# Side-chain changes in a minibinder against OBP9

The target was OBP9 from Syrphini.

Target sequence: MKIYIILALVALTSAAEWKRKTMDEWSQIHRACDQRYKVSEELIEKAKVEKYPPKEVFEVALCVLRDSEVWNDATGFSVDRLMISMNTVATRGNINKKFLRDTLESCADNNSDGSTPLDWAYRCFKCFKDNEKFFKVLREARFFDEQSSDYVDSKE

Starting binder: MTLEEAMEEMRLIIEQYESGEIKTQLDFVERFAAAYKRAQDVRREAGDDDEEHEEAVEEIVDEAVFYMLFVPYGPNN

Folding the sequences together gives this model.
Amino acid sequence: MKIYIILALVALTSAAEWKRKTMDEWSQIHRACDQRYKVSEELIEKAKVEKYPPKEVFEVALCVLRDSEVWNDATGFSVDRLMISMNTVATRGNINKKFLRDTLESCADNNSDGSTPLDWAYRCFKCFKDNEKFFKVLREARFFDEQSSDYVDSKE
Amino acid sequence: MTLEEAMEEMRLIIEQYESGEIKTQLDFVERFAAAYKRAQDVRREAGDDDEEHEEAVEEIVDEAVFYMLFVPYGPNN
Repeated sequence: MKIYIILALVALTSAAEWKRKTMDEWSQIHRACDQRYKVSEELIEKAKVEKYPPKEVFEVALCVLRDSEVWNDATGFSVDRLMISMNTVATRGNINKKFLRDTLESCADNNSDGSTPLDWAYRCFKCFKDNEKFFKVLREARFFDEQSSDYVDSKE
Repeated sequence: MTLEEAMEEMRLIIEQYESGEIKTQLDFVERFAAAYKRAQDVRREAGDDDEEHEEAVEEIVDEAVFYMLFVPYGPNN
């Protein structure tokens, strides 16, 4: 058996990589993170009316981001895995995938300041929440039209 | 129960979370996961392997994942 055949098989296996979590896995992740972090009713109510959740509440969200594997404390948000997680909606809604990726990349910084993982993730999250166009485009994808339009948000 | 009815339940649960009727993200995720299972049970019991039906269900899942990732508690615009 020739070495290049073995190498080709390994390369093919590597190309079929990460998959988003199943709904059973998502449910288990959220249950575990909710049980690990006890958040007071006062903080929950504050999170509902403020643009950003209090940082203490965000610790639950960061737990989910870690366990769902879209966040890593050493490397930050995975733009690739976030794109994979939203691929079906982006394709069906004719969402401009460059816009989506550029938006994620503009907020998913590399932590050049050396912040703690919590502060780093929280900063990135607030950047996403500030992008109302990003949320508008994703919400409008729910009303996908089969006639295919690349102009979900007709910008550039 | 039809597939369309099961998919409408999935969409309703998303709307209930967005409106604040479902108050916690855990409650949302658990209700949505149960509705997803019902939709897939309907397909399995009917022998439905239609790729467009699978994609339609997965599109609704991707909408819910957006809320799971980016809307943990607070209102969004």

Nothing here was measured experimentally; the structures and binding effects are all computed predictions.

## The end of helix 3 and the adjoining loop

The first variant, F66→M + G74→F, was predicted to strengthen binding. On binder helix 3, F66 had rested against target F135 and L138, whereas methionine only grazed L138. In the following loop, G74 had made no lasting contact, and the new phenylalanine reached target F135. That aromatic contact thus passed from helix to loop, perhaps easing the fit, though neither change was tested alone. Both were kept, and this design became the reference.

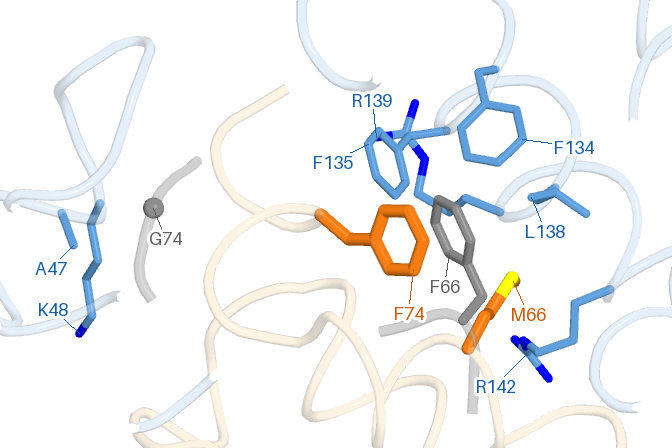
F66→M + G74→F near target F135 and L138, with old side chains gray, new ones orange and target residues blue. The close-ups each come from a single predicted structure, whose polar contacts are dashed; the text follows the consensus of the predictions, so the two can differ.

## Helix 2 and the neighbouring charged surfaces

L26→Y + F32→Y was far less likely to bind, by the model. On binder helix 2, L26 had lain against target H30, R31 and D34, and F32 against target M23. The variant could not be placed reliably, leaving no new contacts to interpret. Tyrosine may have been too large or too polar at either site.

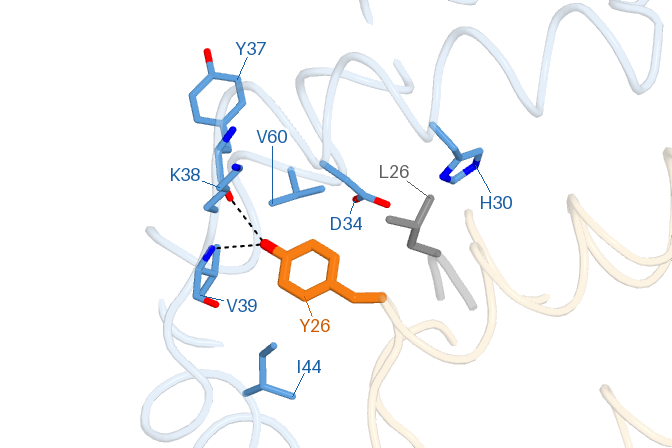
L26→Y near target H30, D34 and Y37.

E18→Y + K23→W left the expected affinity about the same and was not kept. On binder helix 1, position 18 exchanged a salt bridge to target R142 and contact with F143 for packing against R139. The loop tryptophan settled against target K48, which the lysine had only brushed. Added packing may have offset the lost charge pair.

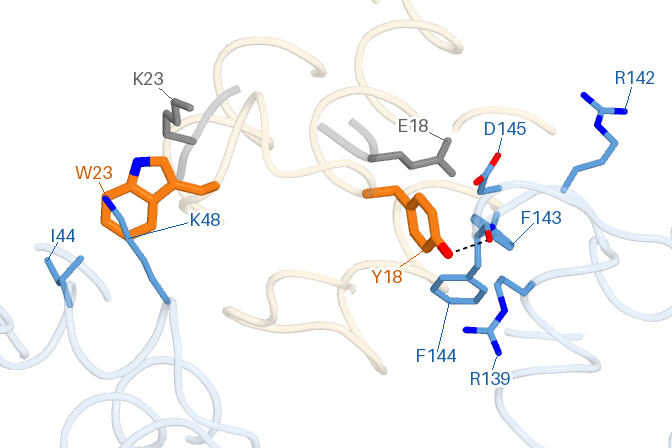
E18→Y + K23→W with target K48, R139, R142 and F143.

Q25→R + D62→L was predicted to weaken binding sharply. Binder Q25 had touched target H30, while D62 on helix 3 had formed a salt bridge with target R20 and a hydrogen bond with T88. No dependable arrangement emerged for the variant. Leucine can make neither polar interaction, a plausible cause, although the arginine may also have contributed.

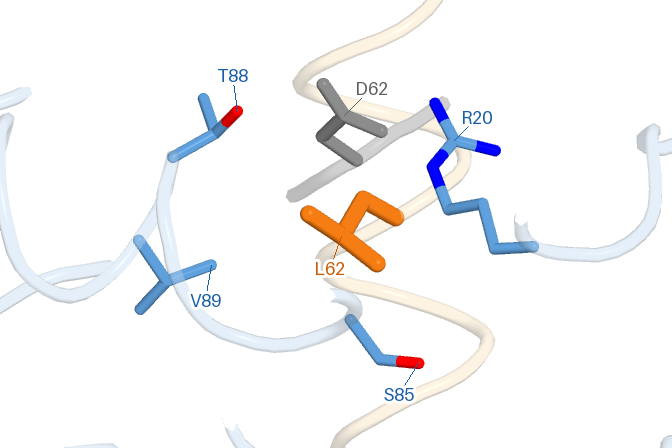
D62→L beside target R20, S85, T88 and V89.

## Along helix 3 to the tail

With E58→H + F70→L, affinity was expected to fall. Binder E58 had held target R20 through a salt bridge and a backbone hydrogen bond, and F70 in the loop had nestled against target L82, F125 and F135. Neither replacement kept a steady contact. Histidine lacks the negative charge and leucine the broad ring, so either loss could have mattered.

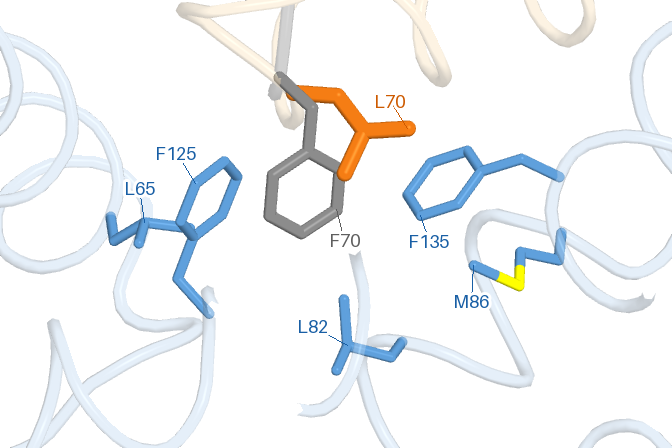
F70→L among target L82, M86, F125 and F135.

H53→V + N76→P was less likely to bind, by the model. Position 53 on binder helix 3 had no steady partner before or after, and position 76 in the tail lost only glancing contacts with target A47, K48 and V49. The contacts explained little here. Valine's modest helix preference or proline's restricted backbone might have been responsible.

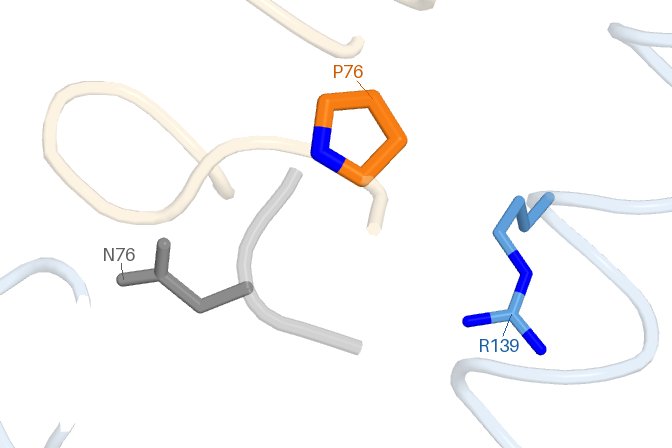
N76→P with target R139, the old binder overlaid on the new pose.

E15→M + V65→Q made no appreciable difference to predicted binding, and the reference stayed. Glutamine on binder helix 3 packed against target R20, W26 and S85, which valine had scarcely reached, and hydrogen-bonded to the S85 backbone. On helix 1, position 15 lost its faint contact with target R142 and F143. The fuller contact at 65 brought no net gain in this pairing.

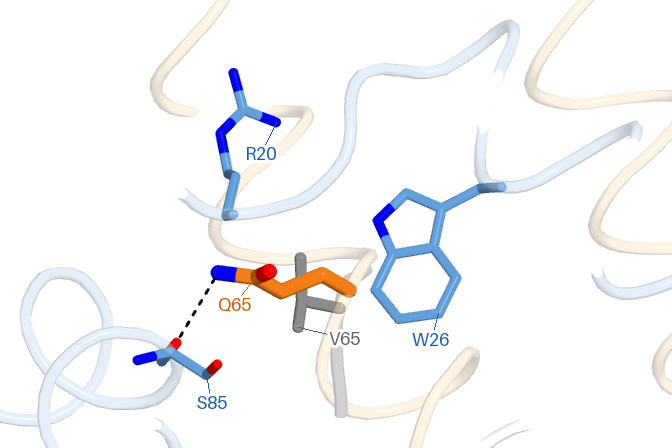
V65→Q beside target R20, W26 and S85.

I14→V + E58→D was expected to reduce affinity greatly. Each change removed just one carbon, yet position 14 on binder helix 1 lost its packing against target R142, and position 58 lost both links to target R20. Aspartate retained the charge, which suggested that reach mattered at 58, but its effect could not be separated from the valine's.

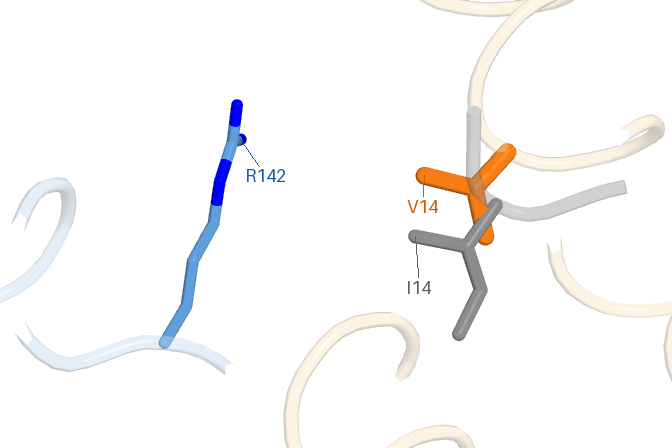
I14→V next to target R142.

## Around target M23, W26 and H30

By the model, E18→W + A33→N was about as likely to bind as the reference, and it was set aside. On binder helix 2, A33 had only skimmed target M23 and S27; asparagine packed against M23 and hydrogen-bonded to target D24 and S27. Tryptophan at 18 left target R142 and F143 for R139, while binder E15 took up a salt bridge to R142. The new hydrogen bonds may have done little more than replace bonds to water.

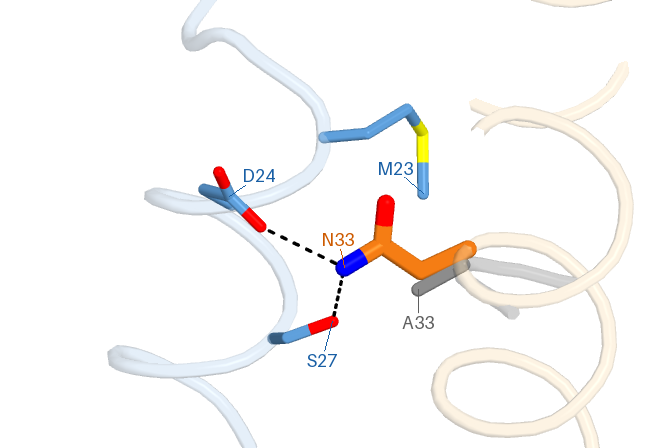
A33→N with target M23, D24 and S27.

V29→E + M68→F was predicted to weaken binding substantially. Binder V29 had packed against target H30; glutamate hydrogen-bonded to it and touched W26, while binder L26 lost its contacts with target H30, R31 and D34. On helix 3, phenylalanine at 68 still met target M23 and W26 but lacked the backbone hydrogen bond to H30. A charge in this close-packed patch may have unsettled helix 2.

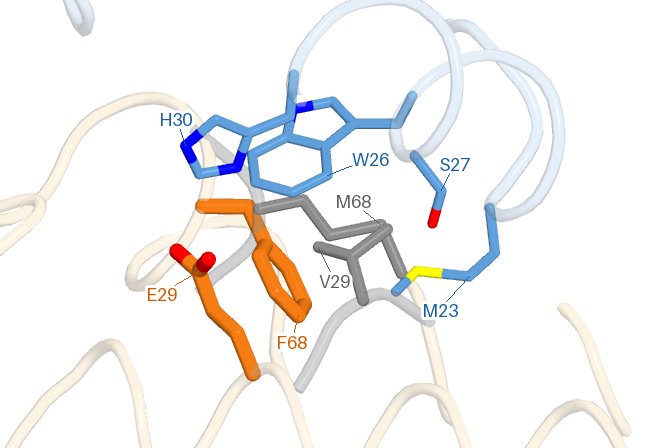
V29→E + M68→F facing target M23, W26, S27 and H30.

A large drop in expected affinity followed I14→Q + F32→I. Glutamine extended the contact at 14 from target R142 to F143 and F144, and isoleucine at 32 still touched target M23. The binder shifted, however, losing the backbone hydrogen bond from its M68 to target H30, along with packing against target V70 and L82. The original hydrophobic residues may have helped hold the helices in register.

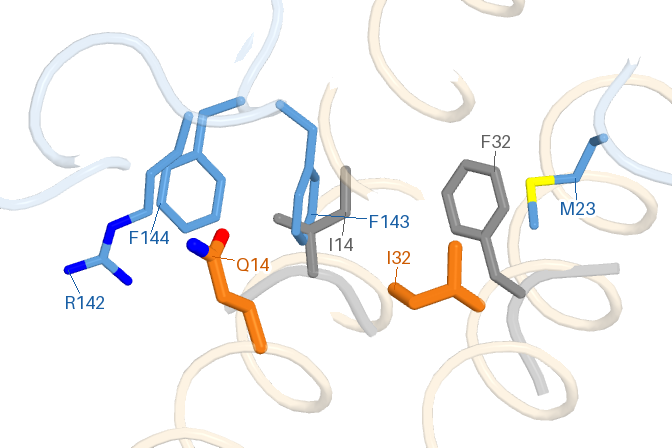
I14→Q + F32→I with target M23, R142, F143 and F144.

V65→Q + M66→G made the design much less likely to bind, by the model. This time glutamine only grazed target R20, W26 and S85, as valine had, and glycine gave up the light contact with target L138. Since Q65 had been tolerated earlier, suspicion fell on glycine, which offers no side chain and tends to destabilize helices.

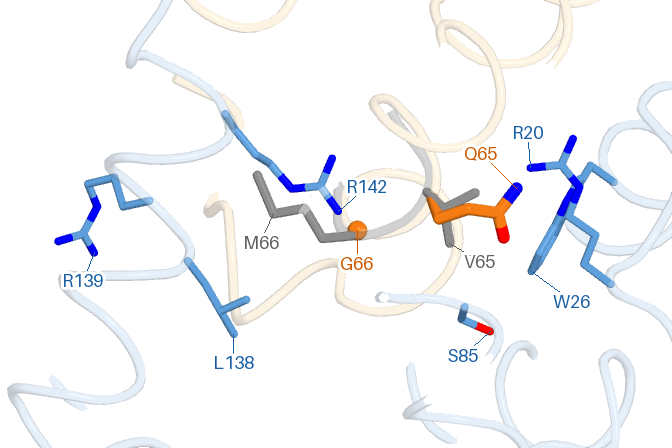
V65→Q + M66→G near target R20, W26, S85 and L138.

## Around target R92, R139 and R142

E18→D + V29→A was expected to reduce affinity. Aspartate kept the salt bridge to target R142 and added one to R139, though contact with F143 disappeared. Alanine still touched target H30, but binder M68 lost its backbone hydrogen bond to that residue. As position 18 had accepted very different side chains, thinner packing at 29 seemed the likelier cause.

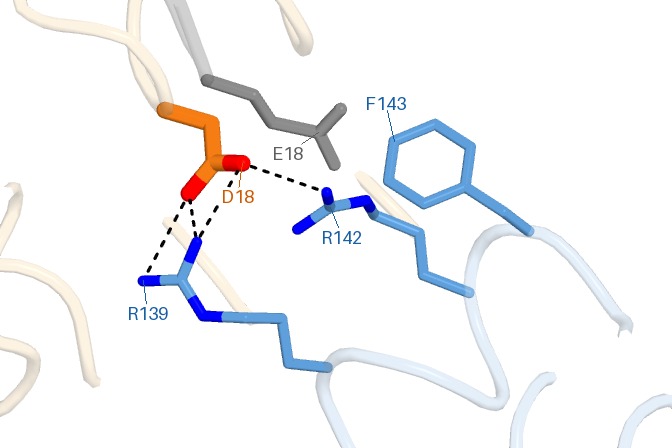
E18→D beside target R139, R142 and F143.

For E63→I + Y67→R, both on binder helix 3, the prediction was weaker binding. Isoleucine packed against target V89 and R142 but forfeited the salt bridge to R92. Where tyrosine had made only slight contact, arginine hydrogen-bonded to the backbone of target L138 and R139, bringing its positive charge close to R142. The poorer electrostatics probably outweighed the new contacts.

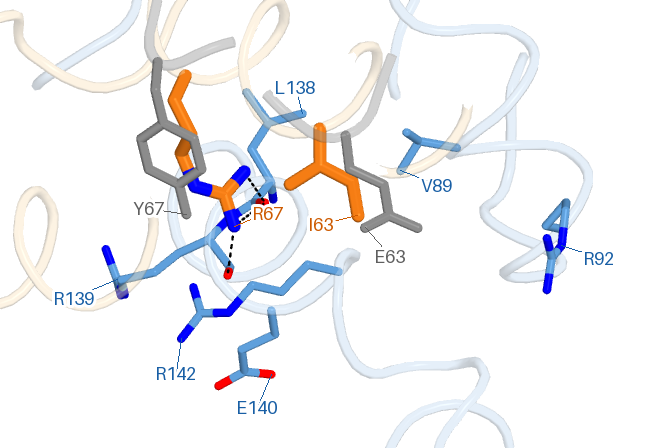
E63→I + Y67→R among target V89, R92, L138, R139 and R142.

F32→Y + E59→L was predicted to weaken binding severely. Tyrosine preserved the contact with target M23, while leucine on binder helix 3 traded a salt bridge with target R92 for packing against T88, V89 and R92. Again, removing an acid facing R92 accompanied a loss. Both variants containing Y32 had also fared very poorly, so the cause remained ambiguous.

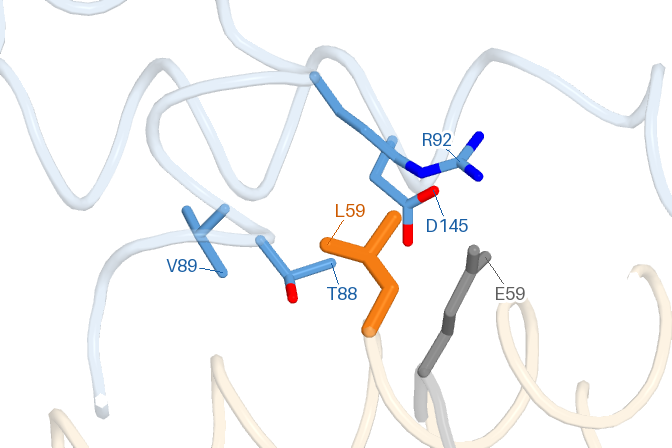
E59→L near target T88, V89 and R92.

## The hydrophobic contacts of helix 3

E18→Y + M68→F was expected to enhance affinity, and it became the new reference. Phenylalanine packed against target M23 and W26 as methionine had, and with binder V29 in place the backbone hydrogen bond to target H30 survived. Tyrosine only brushed target R139 and R142, while binder E15 took over the salt bridge to R142. A rigid ring at 68 may have fitted better beside the target's tryptophan. The earlier neutral variant with Y18 was consistent with that reading, without isolating either change.

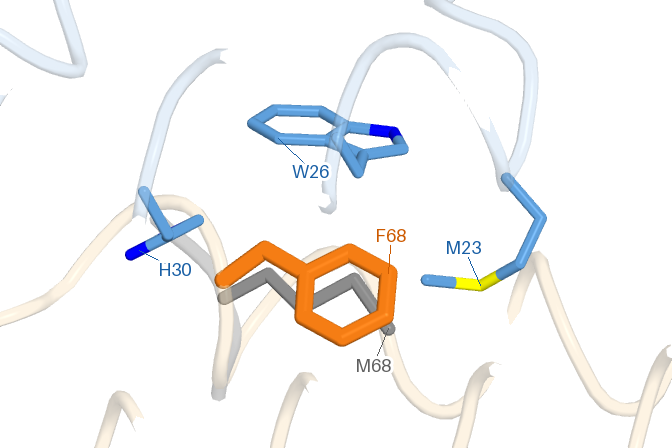
M68→F against target M23, W26 and H30.

Compared with this reference, L26→A + M66→F was far less likely to bind, by the model. Binder L26 had covered target H30, R31 and D34, and M66 had by now settled against target M86 and L138. The variant yielded no trustworthy placement. Because the starting design had docked with F66, trimming the leucine seemed the more damaging change.

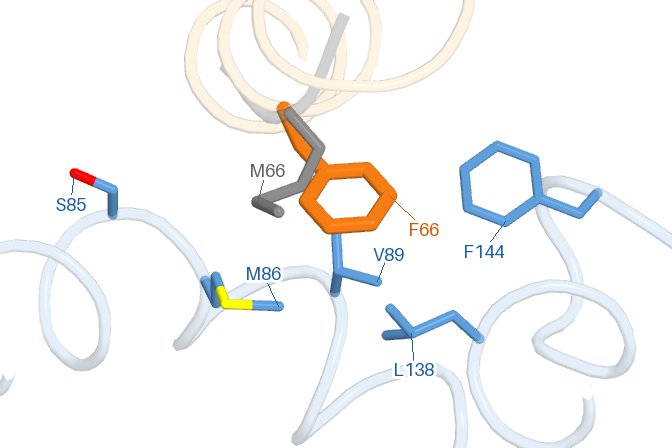
M66→F near target M86, V89, L138 and F144.

M66→F + N76→R was predicted to weaken binding. Phenylalanine retained target L138 but lost M86, and binder F70 came away from target F125. In the tail, where asparagine had lacked a steady partner, arginine sat near the like-charged target R139. Repulsion, a less adaptable side chain at 66, or both could have accounted for the decline.

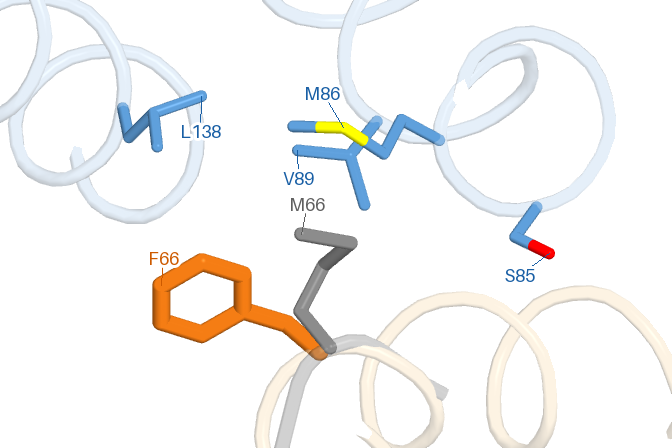
M66→F with target S85, M86, V89 and L138.

## The whole interface

The best design carried E18→Y + F66→M + M68→F + G74→F. By the model, it was far more likely to bind than the starting binder, and its interface was predicted with confidence.

Final binder: MTLEEAMEEMRLIIEQYYSGEIKTQLDFVERFAAAYKRAQDVRREAGDDDEEHEEAVEEIVDEAVMYFLFVPYFPNN

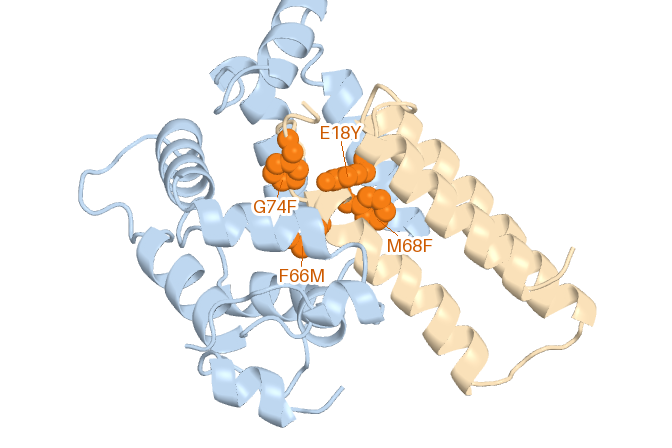
The final complex, with the target pale blue, the binder pale orange and side chains that differ from the start as orange spheres.

The predictions favored hydrophobic side chains along the target helix bearing M23, W26 and H30: on the binder, leucine at 26, valine at 29 and phenylalanine at 32 and 68. They also favored a flexible methionine at binder position 66 against target M86 and L138, and aromatic loop residues at 70 and 74 against target F125 and F135.

Around these contacts, the target's arginines were best matched by acids. Binder E58 and D62 paired with target R20, E59 and E63 with target R92, and E15 with target R142. Binder positions 18, 33 and 65 appeared more tolerant.

Since changes came in pairs, individual preferences remained inferences. Within that limit, the predictions argued against shortening or removing the helix 3 acids, placing arginine near target R139 or R142, putting glycine at binder position 66, and altering the size or polarity of binder positions 26, 29 and 32.